The target is a type II toxin-antitoxin system HicB family antitoxin from a Candidatus Woesearchaeota archaeon, possibly a single domain of it.

Target sequence: MAKELILTVIVKKEQGGYSSWCPELDVASQGDSVEEAKINLKEAVECHVETMVEQGDIDLLLDMLGITKEQLKKKFIIPESFSGTFDIALSI

Starting minibinder: ESVLARFMIELQRRLGMSAAELYRDNREFIVEIKRFINEAQKRLREAAERGSEEEVERIIEEATEEIARRLRAEVEEVERRRAAAQ

Folding the sequences together gives this model.
Amino acid sequence: MAKELILTVIVKKEQGGYSSWCPELDVASQGDSVEEAKINLKEAVECHVETMVEQGDIDLLLDMLGITKEQLKKKFIIPESFSGTFDIALSI
Amino acid sequence: ESVLARFMIELQRRLGMSAAELYRDNREFIVEIKRFINEAQKRLREAAERGSEEEVERIIEEATEEIARRLRAEVEEVERRRAAAQ
Repeated sequence: MAKELILTVIVKKEQGGYSSWCPELDVASQGDSVEEAKINLKEAVECHVETMVEQGDIDLLLDMLGITKEQLKKKFIIPESFSGTFDIALSI
Repeated sequence: ESVLARFMIELQRRLGMSAAELYRDNREFIVEIKRFINEAQKRLREAAERGSEEEVERIIEEATEEIARRLRAEVEEVERRRAAAQ
């Protein structure tokens, strides 16, 4: 049975498009829309994880995810991540 | 985002290649530089726990320069492979 790895996507509007970033695995992509940038990121993450597993780089994968081998045995693997917003006042 | 992440985004745009293709085609470089960064981060945490600001600054400087060197070398290698593929 396949395991589920829950990851973060951050999409930013840039000049001429969008960038996407998975902070847990430090993988990045881009696209012409939010959805395209997310889809392209997912494909890159899947490819990168597959390569790391195939080449025996599990130790690096665990270190980047911040999880243990025991946590990797679970059906659902959710690296701990927190996000939020705050505001500042600007004097311009 | 990290320096490596920005590098990969700009490389995708420069070459018109998908992220999946680049992460696949440059897999050895990416894994090796990520191992270097991961090890540098471990050294940095240990130095910070010892309270040694001098070691912390040295590790940051050395790691930053090495990452820049490897990124410059990889751009040249990718461009060389692309030219040879014509």

All structures and outcomes here come from computer prediction, not from experiment.

## Round 1: Positions 13 and 42

When you put Arg13Pro and Lys42Tyr into the binder, predicted affinity falls sharply. Arg13, in the first helix, forms a salt bridge with target Glu14 and lies against Gln30; Lys42, in the second, pairs with target Asp63. The variant has no reliable binding pose. Both charges are gone, and proline may also distort the helix, so the starting design remains the parent sequence.

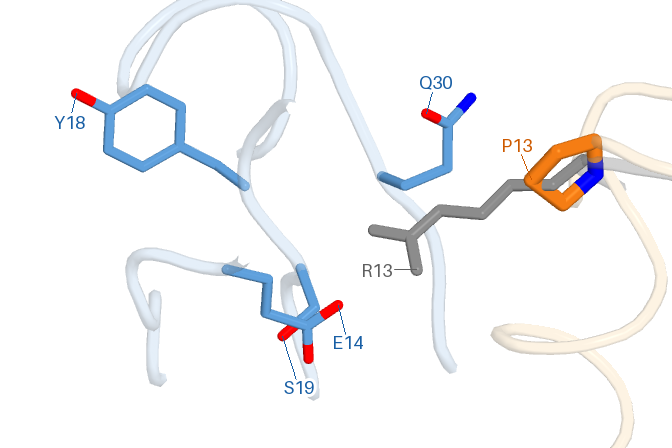
Arg13Pro, overlaid on the earlier pose near target Glu14 and Gln30, with the old side chain gray, the new one orange and target residues blue. These views use one predicted model apiece and draw its polar contacts as dashes; the text counts only contacts that most of the models share.

## Round 2: Positions 5 and 23

Ala5Ser with Tyr23Ala is worth a look, because it greatly impairs predicted binding. Binder Ala5 only grazes the target, whereas Tyr23 rests on target Val27 and His48 and hydrogen-bonds to the Ala28 backbone. The variant cannot be placed with confidence, and losing the ring is the likelier cause.

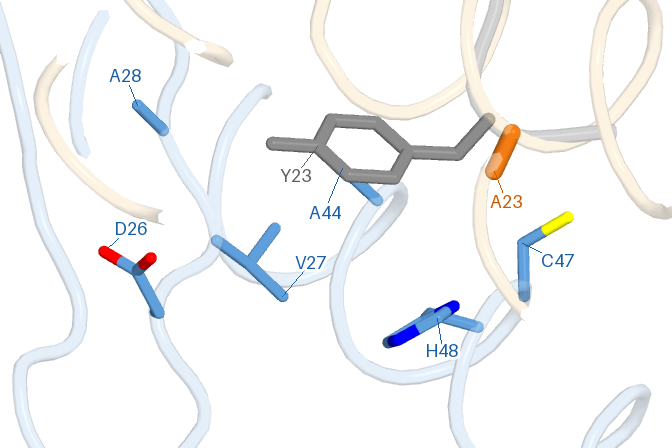
Tyr23Ala, overlaid on the earlier pose near target Val27, Ala28 and His48.

## Round 3: Positions 6 and 30

Arg6Trp with Ile30Tyr probably weakens binding severely. Binder Arg6 supplies another salt bridge to target Glu14, which tryptophan cannot make, while Ile30 just brushes target His48. No dependable pose emerges to separate the two effects.

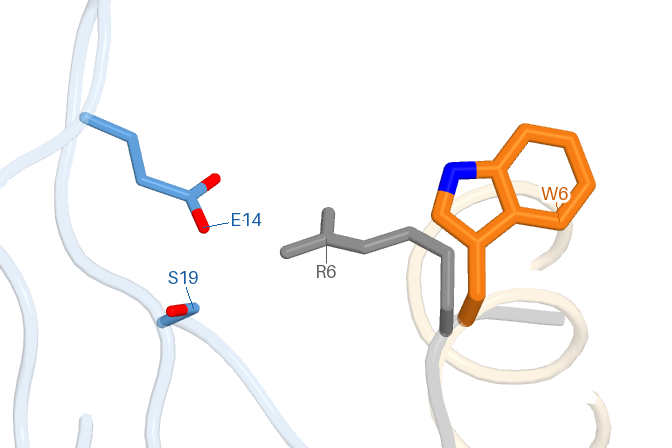
Arg6Trp beside target Glu14 and Ser19.

## Round 4: Positions 1 and 23

Glu1Arg with Tyr23Trp reads as a much worse binder in the model, again with an uncertain pose. Binder Glu1 lies on target Trp21 near the like-charged Glu14, so arginine might seem suitable. Tryptophan, however, lacks the hydroxyl of Tyr23 and may fit its site poorly.

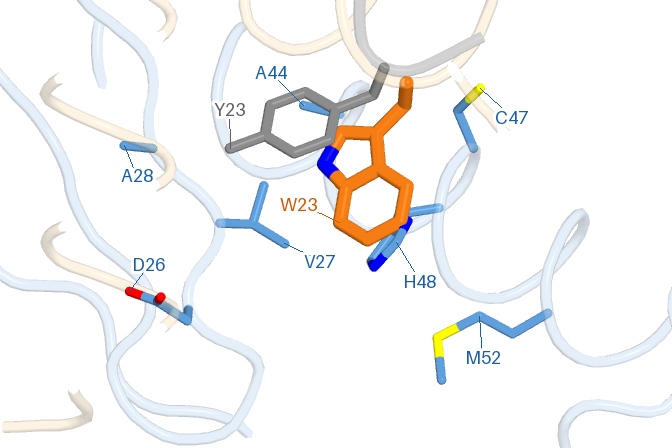
Tyr23Trp, overlaid on the earlier pose near target Val27, Ala28 and His48.

## Round 5: Positions 27 and 30

Here's the takeaway for Arg27Tyr with Ile30Tyr: predicted binding improves. Binder Arg27 touches only target Thr51, but Tyr27 spreads across His48, Thr51, Met52 and Gln55 and hydrogen-bonds to Asp57. Tyr30 leans on target His48 and bonds to the backbone of Leu25 and Asp26.

Nearby, binder Lys34 trades two hydrogen bonds for a salt bridge with target Asp26. The rings plausibly help by covering more of the target's helical surface while satisfying polar groups. This variant becomes the parent sequence.

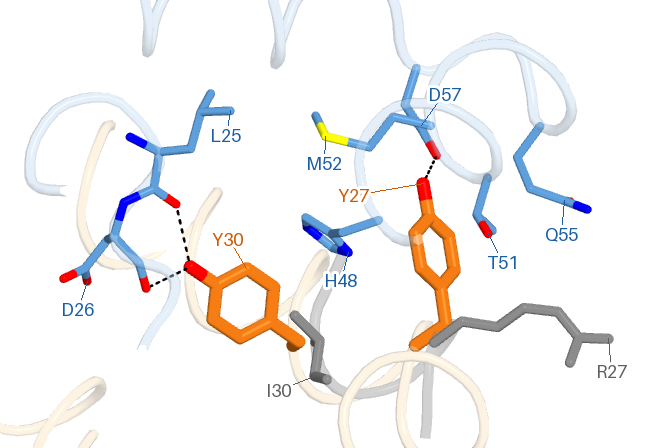
Arg27Tyr and Ile30Tyr against target Leu25, Asp26, His48, Met52 and Asp57.

## Round 6: Positions 5 and 38

Against the parent sequence, the Ala5Trp and Asn38Lys variant loses heavily on predicted affinity and has no trustworthy pose. Binder Asn38 hydrogen-bonds to target Asp63, which could also suit lysine. Suspicion therefore leans toward tryptophan crowding the space by target Trp21, Asp26 and Ala28.

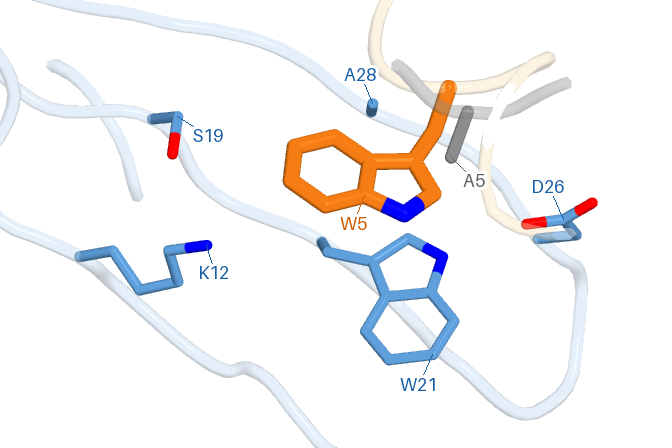
Ala5Trp near target Trp21, Asp26 and Ala28.

## Round 7: Positions 13 and 38

When you put Arg13Leu and Asn38Asp into the binder, computed affinity drops steeply. Leu13 still touches target Gln30 but cannot pair with Glu14. Asp38 loses the hydrogen bond to target Asp63 and may be repelled by it. Binder Lys34 and Arg35 lose their salt bridges too, suggesting that this acidic surface disfavors a more negative partner.

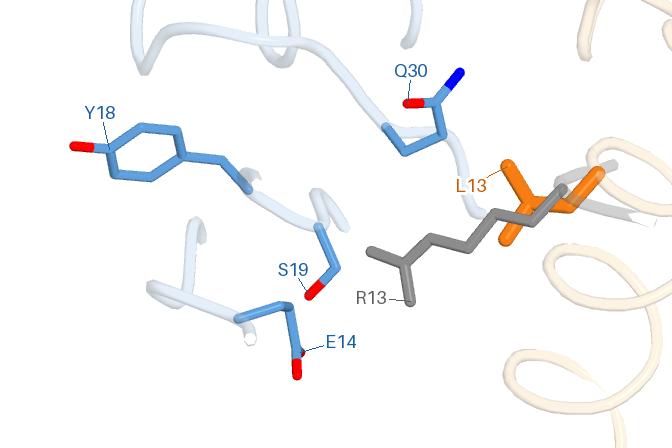
Arg13Leu near target Glu14 and Gln30.

## Round 8: Positions 13 and 31

Arg13Tyr with Val31Ala merits a look, because it badly impairs modelled binding, leaving the pose unresolved. Shortening binder Val31 removes carbon that rests on target Leu60. Tyrosine, like proline and leucine before it, removes the charge facing target Glu14, a plausible common cause.

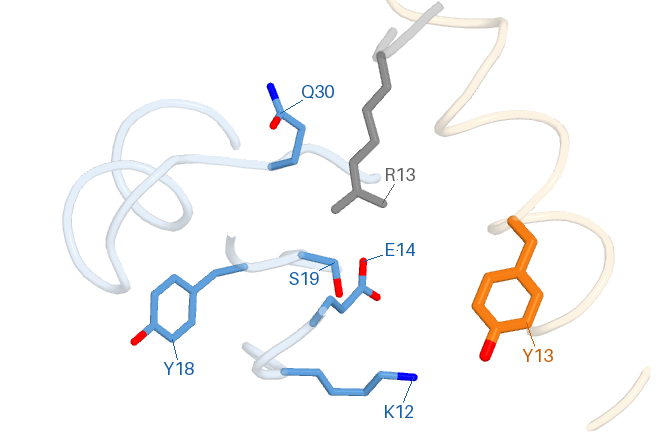
Arg13Tyr, overlaid on the earlier pose near target Glu14 and Gln30.

## Round 9: Positions 6 and 27

Arg6Lys with Tyr27Phe probably impairs binding greatly, conservative as both replacements are. Binder Phe27 keeps the ring's packing but has no hydroxyl for target Asp57. Lys6 keeps the charge yet makes no stable contact, perhaps lacking arginine's reach toward target Glu14. Binder Arg35 and Asn38 also lose bonds to target Asp59 and Asp63, respectively.

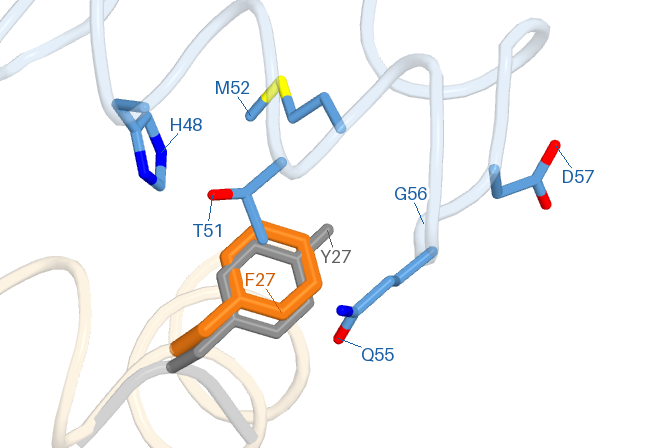
Tyr27Phe among target His48, Thr51, Met52, Gln55 and Asp57.

## Round 10: Positions 1 and 6

Glu1Asp with Arg6Val comes out as a far poorer binder in the prediction. In the parent sequence, Glu1 pairs with target Lys12 and rests on Trp21. The shorter Asp1 does neither, yet stays near the like-charged target Glu14. Binder Val6 gives up the salt bridge to that glutamate.

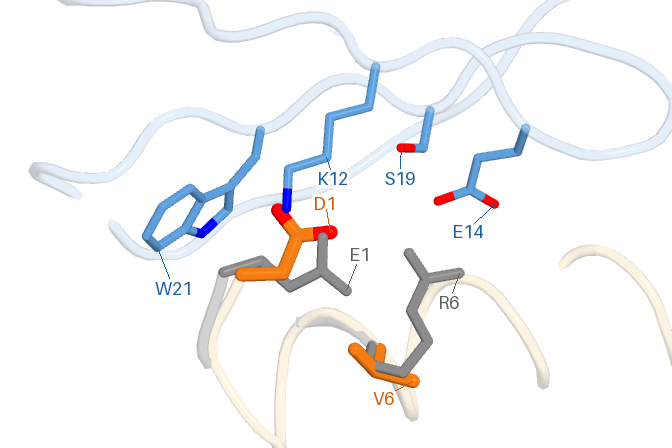
Glu1Asp and Arg6Val near target Lys12, Glu14 and Trp21.

## Round 11: Positions 1 and 12

The takeaway for Glu1Ile with Gln12Gly is that predicted binding deteriorates sharply. Binder Ile1 keeps contact with target Trp21 but cannot pair with Lys12. Gly12 loses the hydrogen bond to the target's Ala28 backbone and may loosen the first helix. Binder Arg13 also loses its salt bridge.

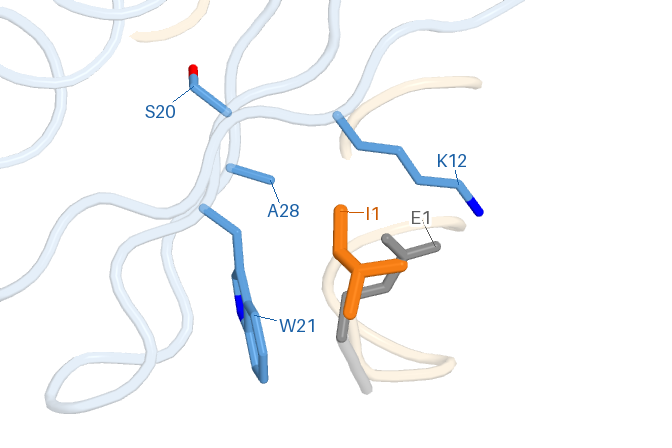
Glu1Ile near target Lys12 and Trp21.

## Round 12: Positions 34 and 38

Against the parent sequence, the Lys34His and Asn38Val variant wins on predicted affinity. Binder His34 exchanges the salt bridge with target Asp26 for a hydrogen bond and packs against Asp26, Leu60 and Met64, where lysine packed only on Met64. Val38 rests against target Asp63 instead of hydrogen-bonding to it. A snugger fit seems to outweigh the lost polar contacts, and both replacements are carried forward.

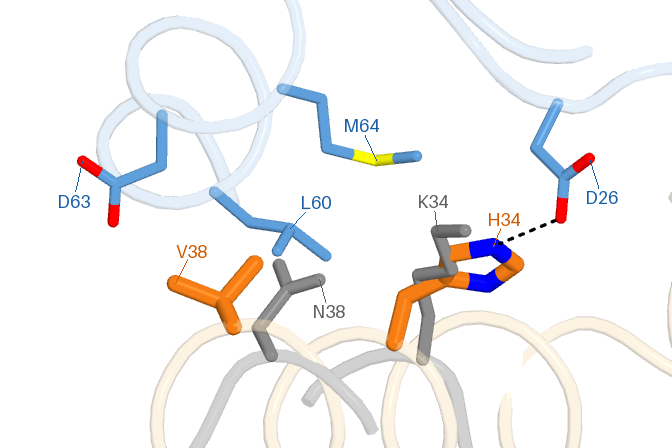
Lys34His and Asn38Val beside target Asp26, Leu60, Asp63 and Met64.

## Round 13: Positions 6 and 32

When you put Arg6Trp and Glu32Asp into the binder, expected affinity plunges. Neither acid at binder position 32 makes lasting contact with the target, while Trp6 forfeits the Glu14 salt bridge and finds no other partner. That points to Arg6, whose every replacement so far accompanies a large loss.

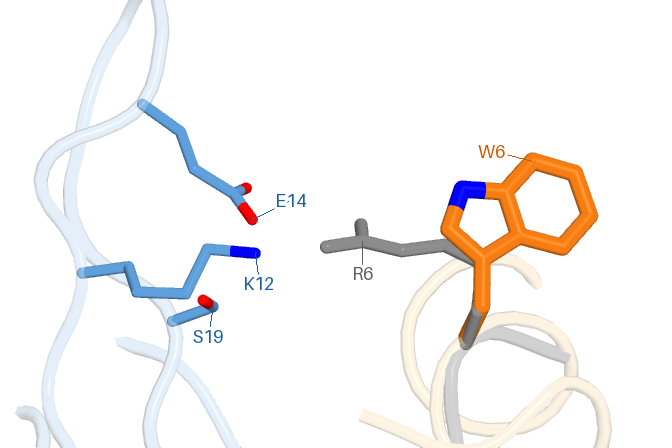
Arg6Trp near target Lys12, Glu14 and Ser19.

## Round 14: Positions 4 and 26

Leu4Tyr with Asn26Leu is worth a look, because it improves predicted binding. Binder Tyr4 lies against target Asp26, which leucine hardly reaches, and Tyr23 gains a hydrogen bond to that residue's backbone. Binder position 26 has no steady contact before or after, though leucine may stabilize the second helix. Both replacements join the parent sequence.

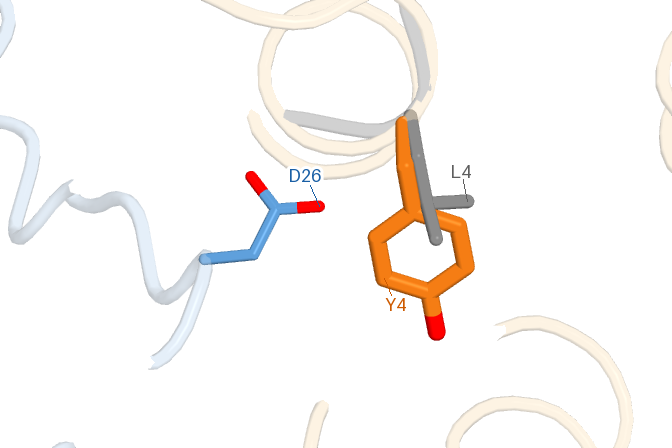
Leu4Tyr beside target Asp26.

## Round 15: Positions 9 and 35

Ile9Val with Arg35Lys probably makes little difference to binding. Binder Val9 still sits on target Ala28. Lys35 keeps contact with target Leu60 but loses the salt bridges to Asp57 and Asp59, so those pairs appear dispensable, at least while the positive charge remains. The parent sequence stays.

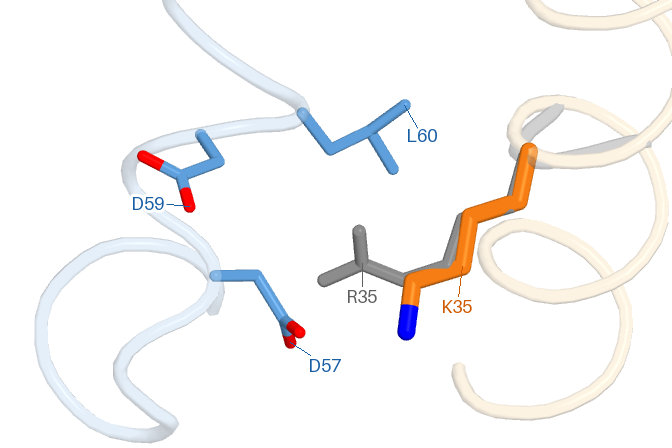
Arg35Lys near target Asp57, Asp59 and Leu60.

## Round 16: Positions 4 and 30

Tyr4Leu with Tyr30Ile, which restores two starting residues, reads as a roughly neutral change in the model. Binder Leu4 scarcely meets target Asp26, and Ile30 gives up the bond to the target's Leu25 backbone and most packing on His48 and Met64.

The tie hints that Tyr27 and Leu26 matter more in their respective rounds, though neither is tested alone. The parent sequence keeps both tyrosines.

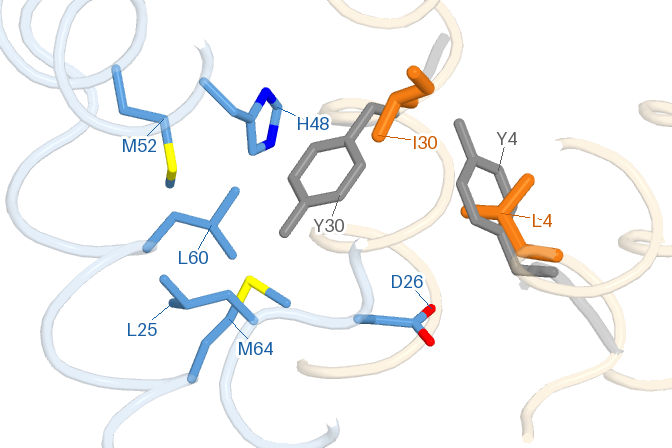
Tyr30Ile and Tyr4Leu near target Leu25, Asp26, His48 and Met64.

## Round 17: Positions 9 and 19

Here's the takeaway for Ile9Met with Ala19Lys: computed binding deteriorates greatly. Both side chains reach farther, binder Met9 adding target Ser19 to its Ala28 contact and Lys19 adding target Asn40 to Ser29. Yet binder Tyr4, Ala5 and Gln12 lose contacts, as though the extra length nudges the first helix out of place.

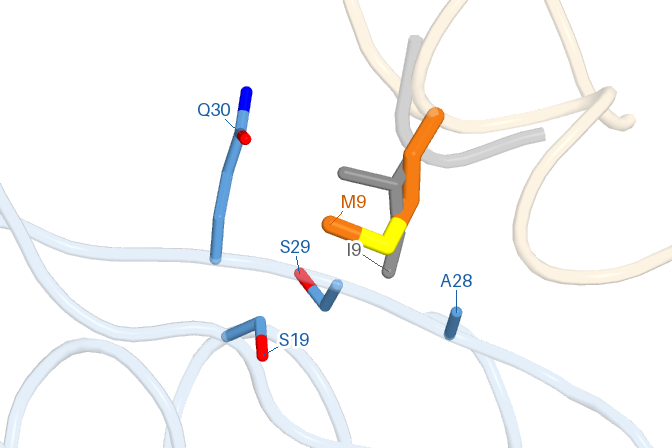
Ile9Met near target Ser19 and Ala28.

## Round 18: Positions 19 and 31

Against the parent sequence, the Ala19Lys and Val31Ile variant loses by a wide margin on predicted affinity. Binder Ile31 keeps valine's contacts with target Asp57 and Leu60. Lys19 leaves target Ser29, hydrogen-bonds to Asn40 and pairs with Glu43, but binder Tyr4, Ala20 and Tyr23 each lose a contact. Both Lys19 variants fare badly, suggesting that its new contacts come at the expense of overall fit.

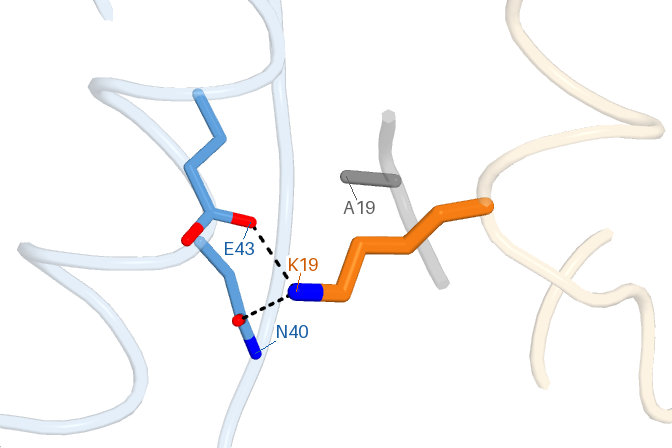
Ala19Lys beside target Asn40 and Glu43, with the old binder overlaid on the new pose.

## What the target wants

The best design is the round 14 variant, carrying Leu4Tyr, Asn26Leu, Arg27Tyr, Ile30Tyr, Lys34His and Asn38Val. It has a confidently modelled interface and is predicted to bind far better than the start.

Final sequence: ESVYARFMIELQRRLGMSAAELYRDLYEFYVEIHRFIVEAQKRLREAAERGSEEEVERIIEEATEEIARRLRAEVEEVERRRAAAQ

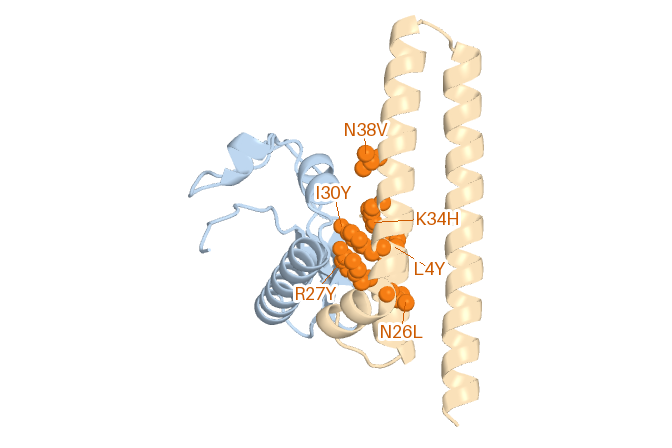
The final complex, with the target pale blue, the binder pale orange and the changed side chains as orange spheres.

Because replacements come in pairs, preferences at single positions are inferences. Along the target's strands, the predictions favor binder arginines at 6 and 13 facing Glu14, glutamate at 1 for Lys12 and Trp21, and glutamine at 12 for the Ala28 backbone. Binder positions 5 and 19 appear to suit alanine, and position 9 isoleucine or valine.

On the binder's second helix, they favor Tyr23 bonding to the target backbone and Tyr27 covering His48 and Met52, with its hydroxyl on Asp57. Val31, His34 and Val38 fit the target's patch around Leu60, Asp63 and Met64, and Leu26 may help indirectly. The tyrosines at 4 and 30 seem optional, and position 35 accepts arginine or lysine.

The predictions discourage replacing the binder's Arg6, Arg13 or Tyr23, putting proline or glycine in its first helix, adding bulk at 5 or 19, and placing an acid opposite target Asp63.